# Reading a nanobody interface on a bacterial nucleotidyltransferase domain

The target is a bacterial protein containing a nucleotidyltransferase domain, and the sequence used may be only one domain of it.

Target sequence: MKTQPTKAQQTNPGPGPADISPEEMEVYRASARRRRMVRLQEVEARYHRAWETARRAAALLKEKYGIRQVWVFGSLVRRERFHSRSDIDLAVPALDDKVWLRAVRDLLDLDPEFSIDLVELEHGSPSLRATVYEEGEEL

The site spans helices (including Asp97, Trp100 and His123), strands (including Asp117 to Glu120) and loops (including Ser115 and Ser125). The binder is a nanobody, numbered sequentially along its chain rather than by an antibody scheme.

Starting design: DVQLVESGGGLVQPGGSLRLSCAASESISDIPYLAWYRQGPGEQRELVAVIQQDGHAVYADSVKGRFTISRDNAKNMVYLLMSNLRPEDTAVYYCNRGTPPPWGQGTQVTVSS

Computed backbone of the complex, before any changes:
Amino acid sequence: MKTQPTKAQQTNPGPGPADISPEEMEVYRASARRRRMVRLQEVEARYHRAWETARRAAALLKEKYGIRQVWVFGSLVRRERFHSRSDIDLAVPALDDKVWLRAVRDLLDLDPEFSIDLVELEHGSPSLRATVYEEGEEL
Amino acid sequence: DVQLVESGGGLVQPGGSLRLSCAASESISDIPYLAWYRQGPGEQRELVAVIQQDGHAVYADSVKGRFTISRDNAKNMVYLLMSNLRPEDTAVYYCNRGTPPPWGQGTQVTVSS
Repeated sequence: MKTQPTKAQQTNPGPGPADISPEEMEVYRASARRRRMVRLQEVEARYHRAWETARRAAALLKEKYGIRQVWVFGSLVRRERFHSRSDIDLAVPALDDKVWLRAVRDLLDLDPEFSIDLVELEHGSPSLRATVYEEGEEL
Repeated sequence: DVQLVESGGGLVQPGGSLRLSCAASESISDIPYLAWYRQGPGEQRELVAVIQQDGHAVYADSVKGRFTISRDNAKNMVYLLMSNLRPEDTAVYYCNRGTPPPWGQGTQVTVSS
């Protein structure tokens, strides 16, 4: 099977995908499939690390600050929305302001890979509370 | 992803006032909380003020009574009104929702004695 470079039009002459033989195109496609598989594996590994960090964060909140209920919500509980830049979203009942500030500071330093948002349910919107109650997972 | 851009920094004398602005690229109504951070020379980044969805504000002890955070959901803006500024308030100020890097460029506040 033979292909020629795209040459009928004088817009920007030069090699492009149309100049690639079917055999060369299959090499590119195979390489692209392999790169896609690696990226999917990386996101899957990150997802498991995110859950590990979320559990560490909840343990810190419970052990250091005596917080009784911690929910994870957002992309961690909706796997189809989890991607390479996803955050960790945690919800708790309202805390004393000084306790909340200290907890947020501890969570900022917990794991450099992940941002952890610590949300107080009572200061969120009704929509946020509904999301946590409907989709959240208590840790 | 919401992009947040800080502005309004500058040089002020001790005791002066300054208002920082944080412009969001998208609606901030559904963001659970928005925060101002600062980092002084050779210092760690410090959480300065937070405003939550219901307007509840939380402040670091170092700025309580002098700084006021507010949000304008209609304009997608967050503000930090800084009063009675001190040399130790000199820092780069960042607006963020707690997302990891990249942080914005921040806005420099310099309080010159």

Every structure and every effect on binding here comes from computational prediction, not measurement. Each variant is made from the best design so far, called the reference, and compared with it.

## 1. H56Y

Is the H56Y variant predicted to bind the target more tightly than the reference does?

Result: No, less tightly. The binder's His56, in CDR2, hydrogen-bonds to target Asp97 and rests against target His123. Tyrosine keeps both contacts and adds packing on Asp97, but the binder's Gln53 slips off target Gly124 and Ser125. The larger ring may displace the loop. His56 stays.

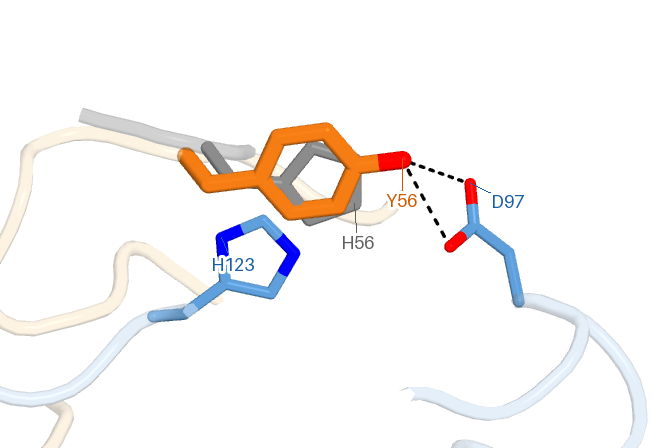
H56Y beside target Asp97 and His123, with the old side chain gray, the new one orange and the target's residues blue. These views use one predicted model apiece and draw its polar contacts as dashes; only those that persist from model to model count as bonds in the text.

## 2. G98L

Would you expect G98L to improve on the reference?

Result: No, it is predicted to be a large step backward. The binder's Gly98, in CDR3, only grazes target Asp117. Leucine reaches target Trp100 and Val104, yet the binder's Asp54 loses its backbone hydrogen bond to target His123. Added bulk in one loop apparently unsettles another, and the glycine remains.

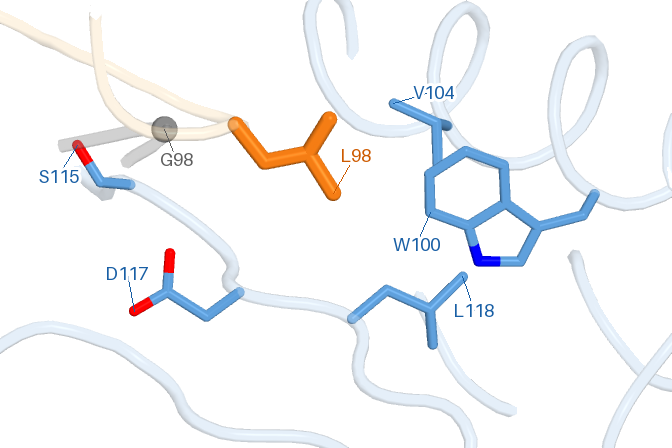
G98L with target Trp100, Val104 and Asp117.

## 3. Q52H

Is Q52H expected to increase affinity for the target?

Result: Yes, an increase is expected. The binder's Gln52, in CDR2, hydrogen-bonds to target Glu120 and leans on target His123. Histidine gives up that bond in this model but touches both Trp100 and His123 on the target. A flat, polar ring plausibly suits these aromatic neighbors. This variant becomes the reference.

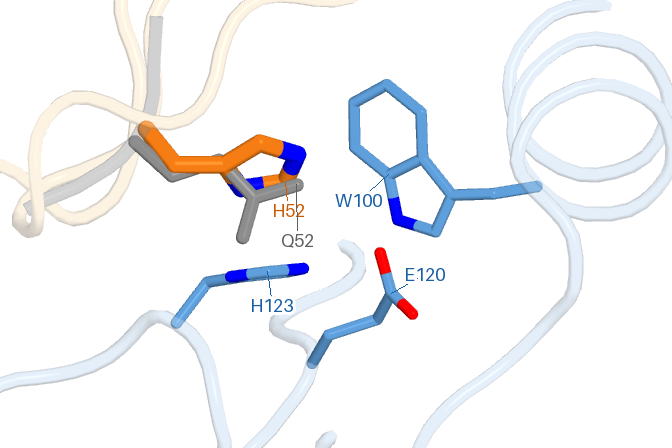
Q52H among target Trp100, Glu120 and His123.

## 4. Y33K

Which direction does predicted binding move with Y33K?

Result: Sharply downward. In the new reference, the binder's Tyr33, in CDR1, lies against target Trp100 and Leu118 and hydrogen-bonds to the Leu118 backbone. Lysine still touches Trp100 and forms a salt bridge with target Asp117, but abandons Leu118. The charge pair probably cannot repay the lost packing and the cost of partly burying a charge. Tyr33 stays.

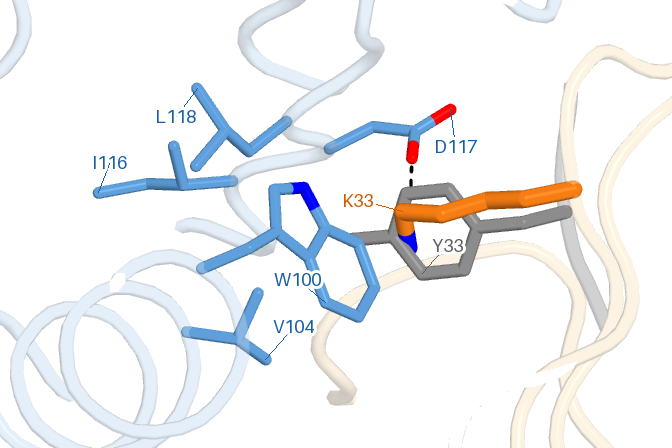
Y33K near target Trp100, Asp117 and Leu118.

## 5. Q53E

What does Q53E do to predicted affinity?

Result: It reduces it. The binder's Gln53, in CDR2, sits against target Ser125 and hydrogen-bonds to its backbone. Glutamate preserves this and also bonds to the serine side chain, so the contacts do not explain the decline. Another negative charge near an acidic site may be unwelcome. The mutation is dropped.

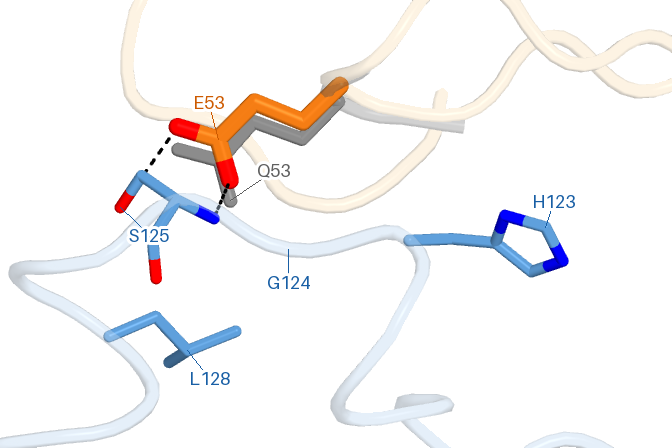
Q53E beside target His123, Gly124 and Ser125.

## 6. Y33S

Is Y33S predicted to damage the interface?

Result: Yes, binding likely suffers badly. Where the binder's tyrosine reaches target Trp100 and Leu118, serine makes no lasting contact. It seems too short and polar to cover this hydrophobic patch, and the reference is unchanged.

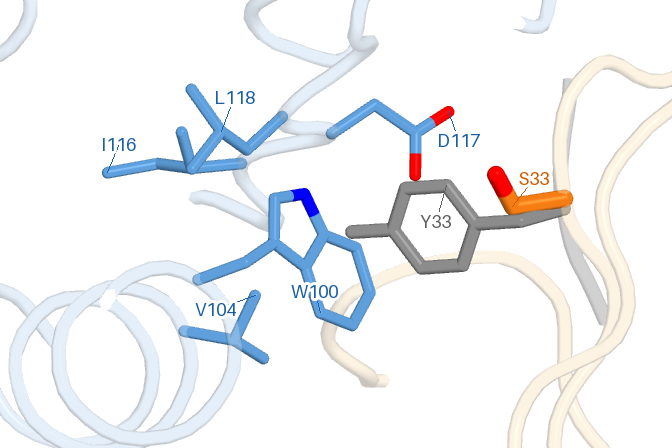
Y33S facing target Trp100 and Leu118.

## 7. D54G

Does the model have the D54G variant binding more tightly than the reference?

Result: No, far less tightly. The binder's Asp54, in CDR2, holds target His123 through a backbone hydrogen bond, a side-chain hydrogen bond and packing. Glycine retains only the backbone bond. This suggests that the side chain matters, although extra loop flexibility could also contribute. Asp54 stays.

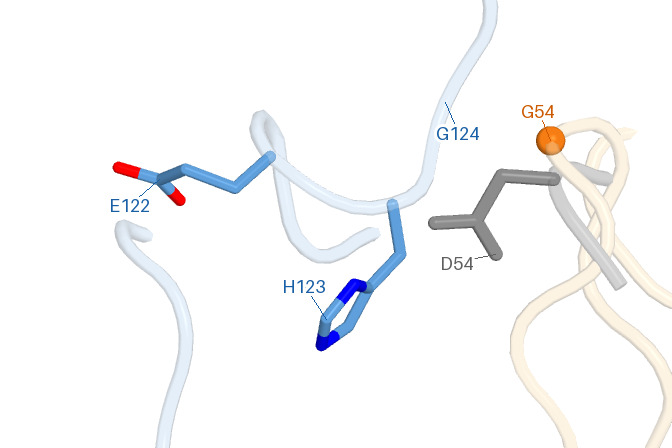
D54G next to target Glu122, His123 and Gly124.

## 8. P32Y, D54S and R97F

Are P32Y, D54S and R97F together predicted to be an improvement?

Result: No, they are a long step backward. In the binder's CDR1, Tyr32 keeps proline's contacts with target Val119 and Leu128 and adds Phe73. Ser54 stays against target His123, but bonds to its backbone in place of aspartate's bond to the side chain. In CDR3, Arg97 only brushes target Asp117, and phenylalanine finds no stable partner. The change at 54 is a plausible suspect given D54G, but this variant cannot assign blame. None of the mutations is kept.

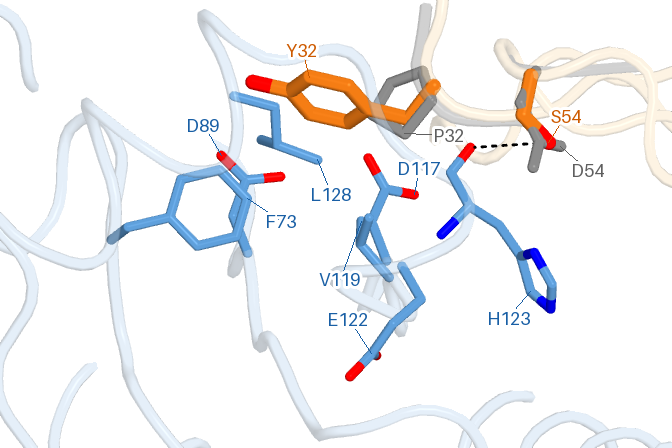
P32Y and D54S with target Phe73, Val119, His123 and Leu128.

## 9. Y33L, T99S and P100R

Should we expect Y33L, T99S and P100R together to increase affinity?

Result: Yes, an increase is predicted. The binder's Leu33 trades tyrosine's contacts with target Trp100 and Leu118 for packing on Asp117 and Val119. In CDR3, Ser99 keeps threonine's backbone hydrogen bond to target Ser115 and adds backbone and side-chain bonds to Asp117. The binder's Pro100 scarcely reaches Ser115, whereas arginine forms salt bridges with target Asp89 and Asp117. The binder's His52 also picks up a hydrogen bond to target Glu120.

A positive charge facing paired carboxylates makes chemical sense, and leucine keeps position 33 hydrophobic, but no single mutation can take the credit. All three pass into the new reference.

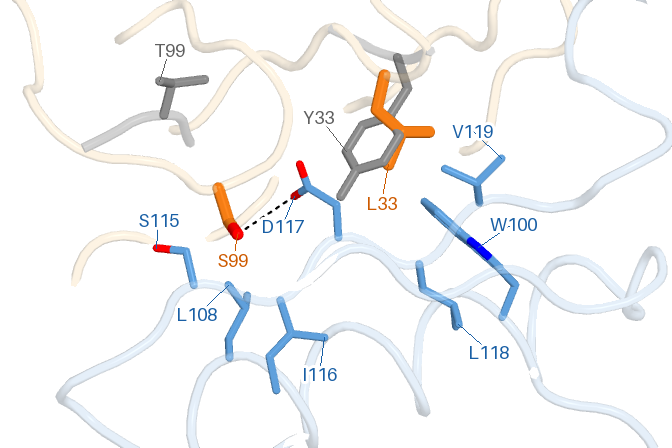
T99S and Y33L near target Ser115, Asp117 and Val119, with the old binder laid onto the new pose.

## 10. D54Y

Which way does D54Y send computed binding?

Result: Steeply downward. Tyrosine lies against target Ser125 and loses all of aspartate's hold on target His123. The binder's neighboring Gln53 loses its own backbone bond to His123 as well. The ring seems too large to leave CDR2 seated, so Asp54 is retained.

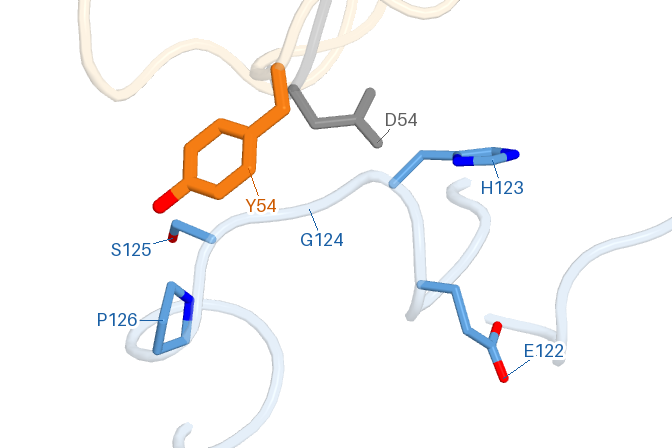
D54Y with target His123, Gly124 and Ser125.

## 11. D54H

And what does D54H do to expected affinity?

Result: It lowers it, though less severely than tyrosine does. Histidine preserves the backbone bond to target His123 but not aspartate's side-chain bond or packing, and the binder's Gln53 again loses its backbone bond. A short carboxylate appears to be the best partner tried for this target histidine. The reference stands.

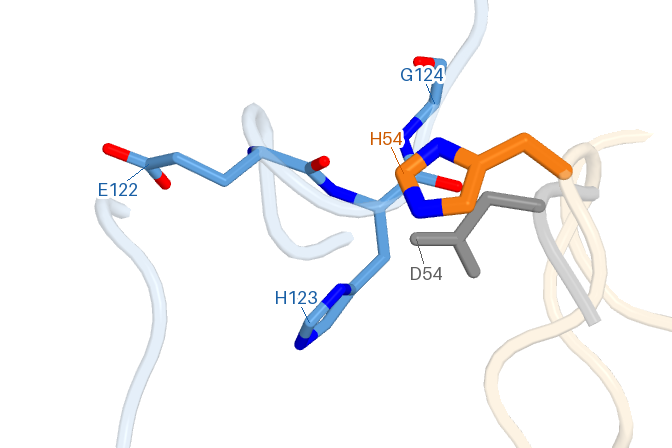
D54H beside target Glu122, His123 and Gly124.

## 12. H52L

Does H52L harm the modelled interface?

Result: Yes, binding likely suffers greatly. Leucine keeps the contact with target His123 but loses histidine's packing on Trp100 and hydrogen bond to Glu120. The binder's Leu33 also shifts from target Asp117 and Val119 to Trp100. Hydrophobicity alone seems insufficient at 52, where histidine offers both a flat face and polar atoms. His52 stays.

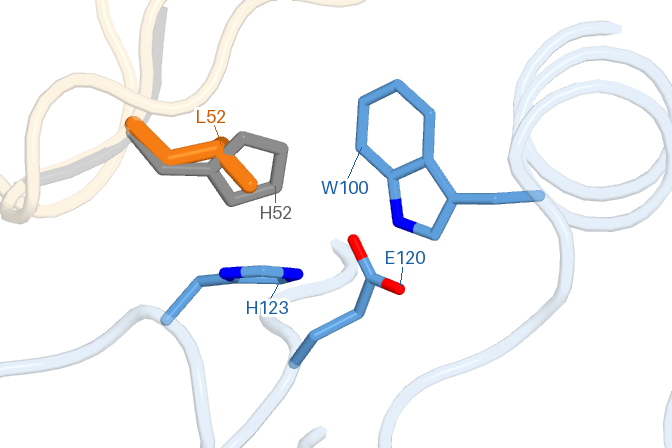
H52L among target Trp100, Glu120 and His123.

## 13. L33G, H56Y and G98P

Is a variant carrying L33G, H56Y and G98P predicted to bind more tightly than the reference?

Result: No, much less tightly. The binder's Gly33 gives up leucine's packing on target Asp117 and Val119. Tyr56 keeps histidine's contacts with target Asp97 and His123, while Pro98 only skims target Trp100, Val104 and Leu108. The binder's Gln53 and Ser99 lose backbone bonds to target His123 and Asp117, respectively. Earlier variants give reason to suspect each position, but their shares cannot be separated. All three mutations are discarded.

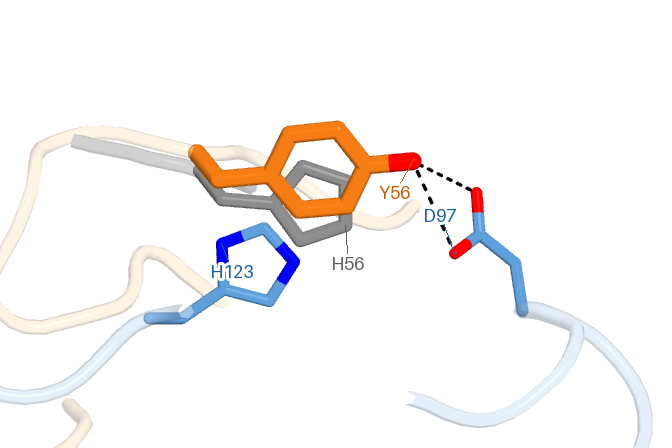
H56Y, one of this variant's mutations, with target Asp97 and His123.

## 14. R100K

Is R100K an improvement in the predictions?

Result: No, it is roughly equal. Like the binder's arginine, lysine forms salt bridges with target Asp89 and Asp117, and it adds packing on Asp87, Ser115 and Asp117. A long, positive side chain seems to matter more than its exact shape. Arg100 remains in the reference.

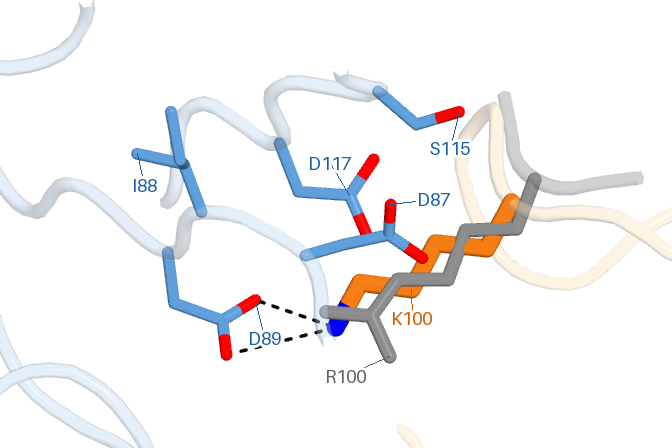
R100K with target Asp87, Asp89, Ser115 and Asp117.

## 15. S99K

Is S99K expected to raise affinity?

Result: No; a decrease is expected. The binder's Ser99 hydrogen-bonds to target Ser115 and Asp117, while lysine loses these bonds and rests against target Leu108. Despite the nearby acid, no salt bridge forms. A small hydroxyl side chain probably lets CDR3 approach the strand more closely, and Ser99 stays.

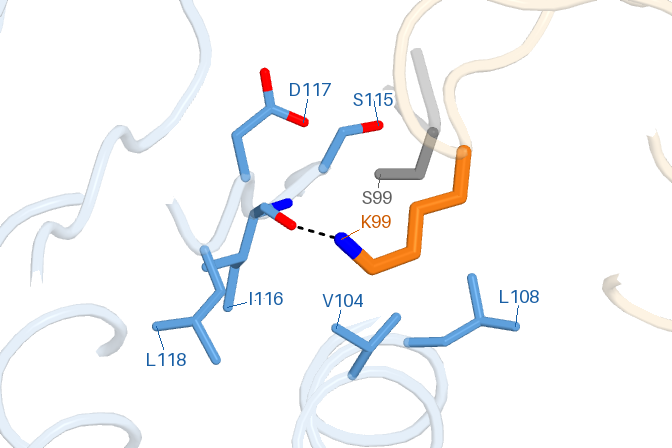
S99K near target Leu108, Ser115 and Asp117.

## What this target wants from a binder

The best design overall is variant 9, which carries Y33L, Q52H, T99S and P100R. It is predicted to bind far better than the starting design, and its interface is modelled with confidence.

Final design: DVQLVESGGGLVQPGGSLRLSCAASESISDIPLLAWYRQGPGEQRELVAVIHQDGHAVYADSVKGRFTISRDNAKNMVYLLMSNLRPEDTAVYYCNRGSRPPWGQGTQVTVSS

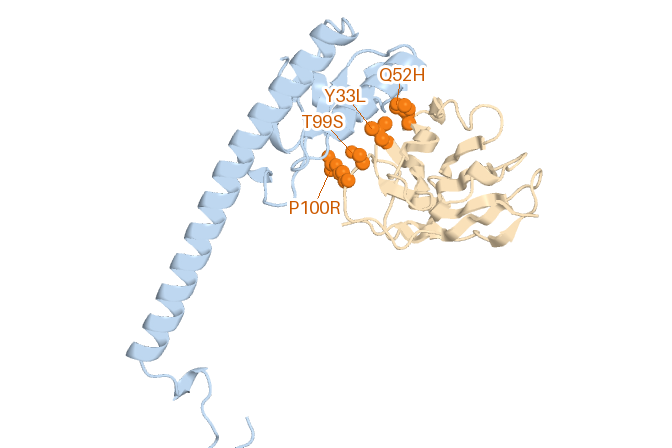
The whole final complex, with the target pale blue, the binder pale orange and the side chains that differ from the start as orange spheres.

The predictions favor a CDR2 fitted closely around target His123. On the binder, that means histidine at 52 to reach target Trp100 and Glu120, neutral glutamine at 53 against Ser125, aspartate at 54 bonding to His123, and histidine at 56 bonding to Asp97. The binder's Val50 and Val58 add cover for target Trp100.

In CDR1, they favor a substantial hydrophobic side chain at 33, where leucine joins Pro32 on target Val119. In CDR3, the favored combination is glycine at 98, serine at 99 bonding to target Ser115 and Asp117, and arginine or lysine at 100 facing target Asp89 and Asp117.

The predictions argue against tiny side chains or lysine at 33, leucine at 52, glutamate at 53, glycine or rings at 54, tyrosine at 56, bulk at 98 and lysine at 99. A new contact often comes at the expense of an established one, so the models favor mutations that leave CDR2's hold on target His123 intact.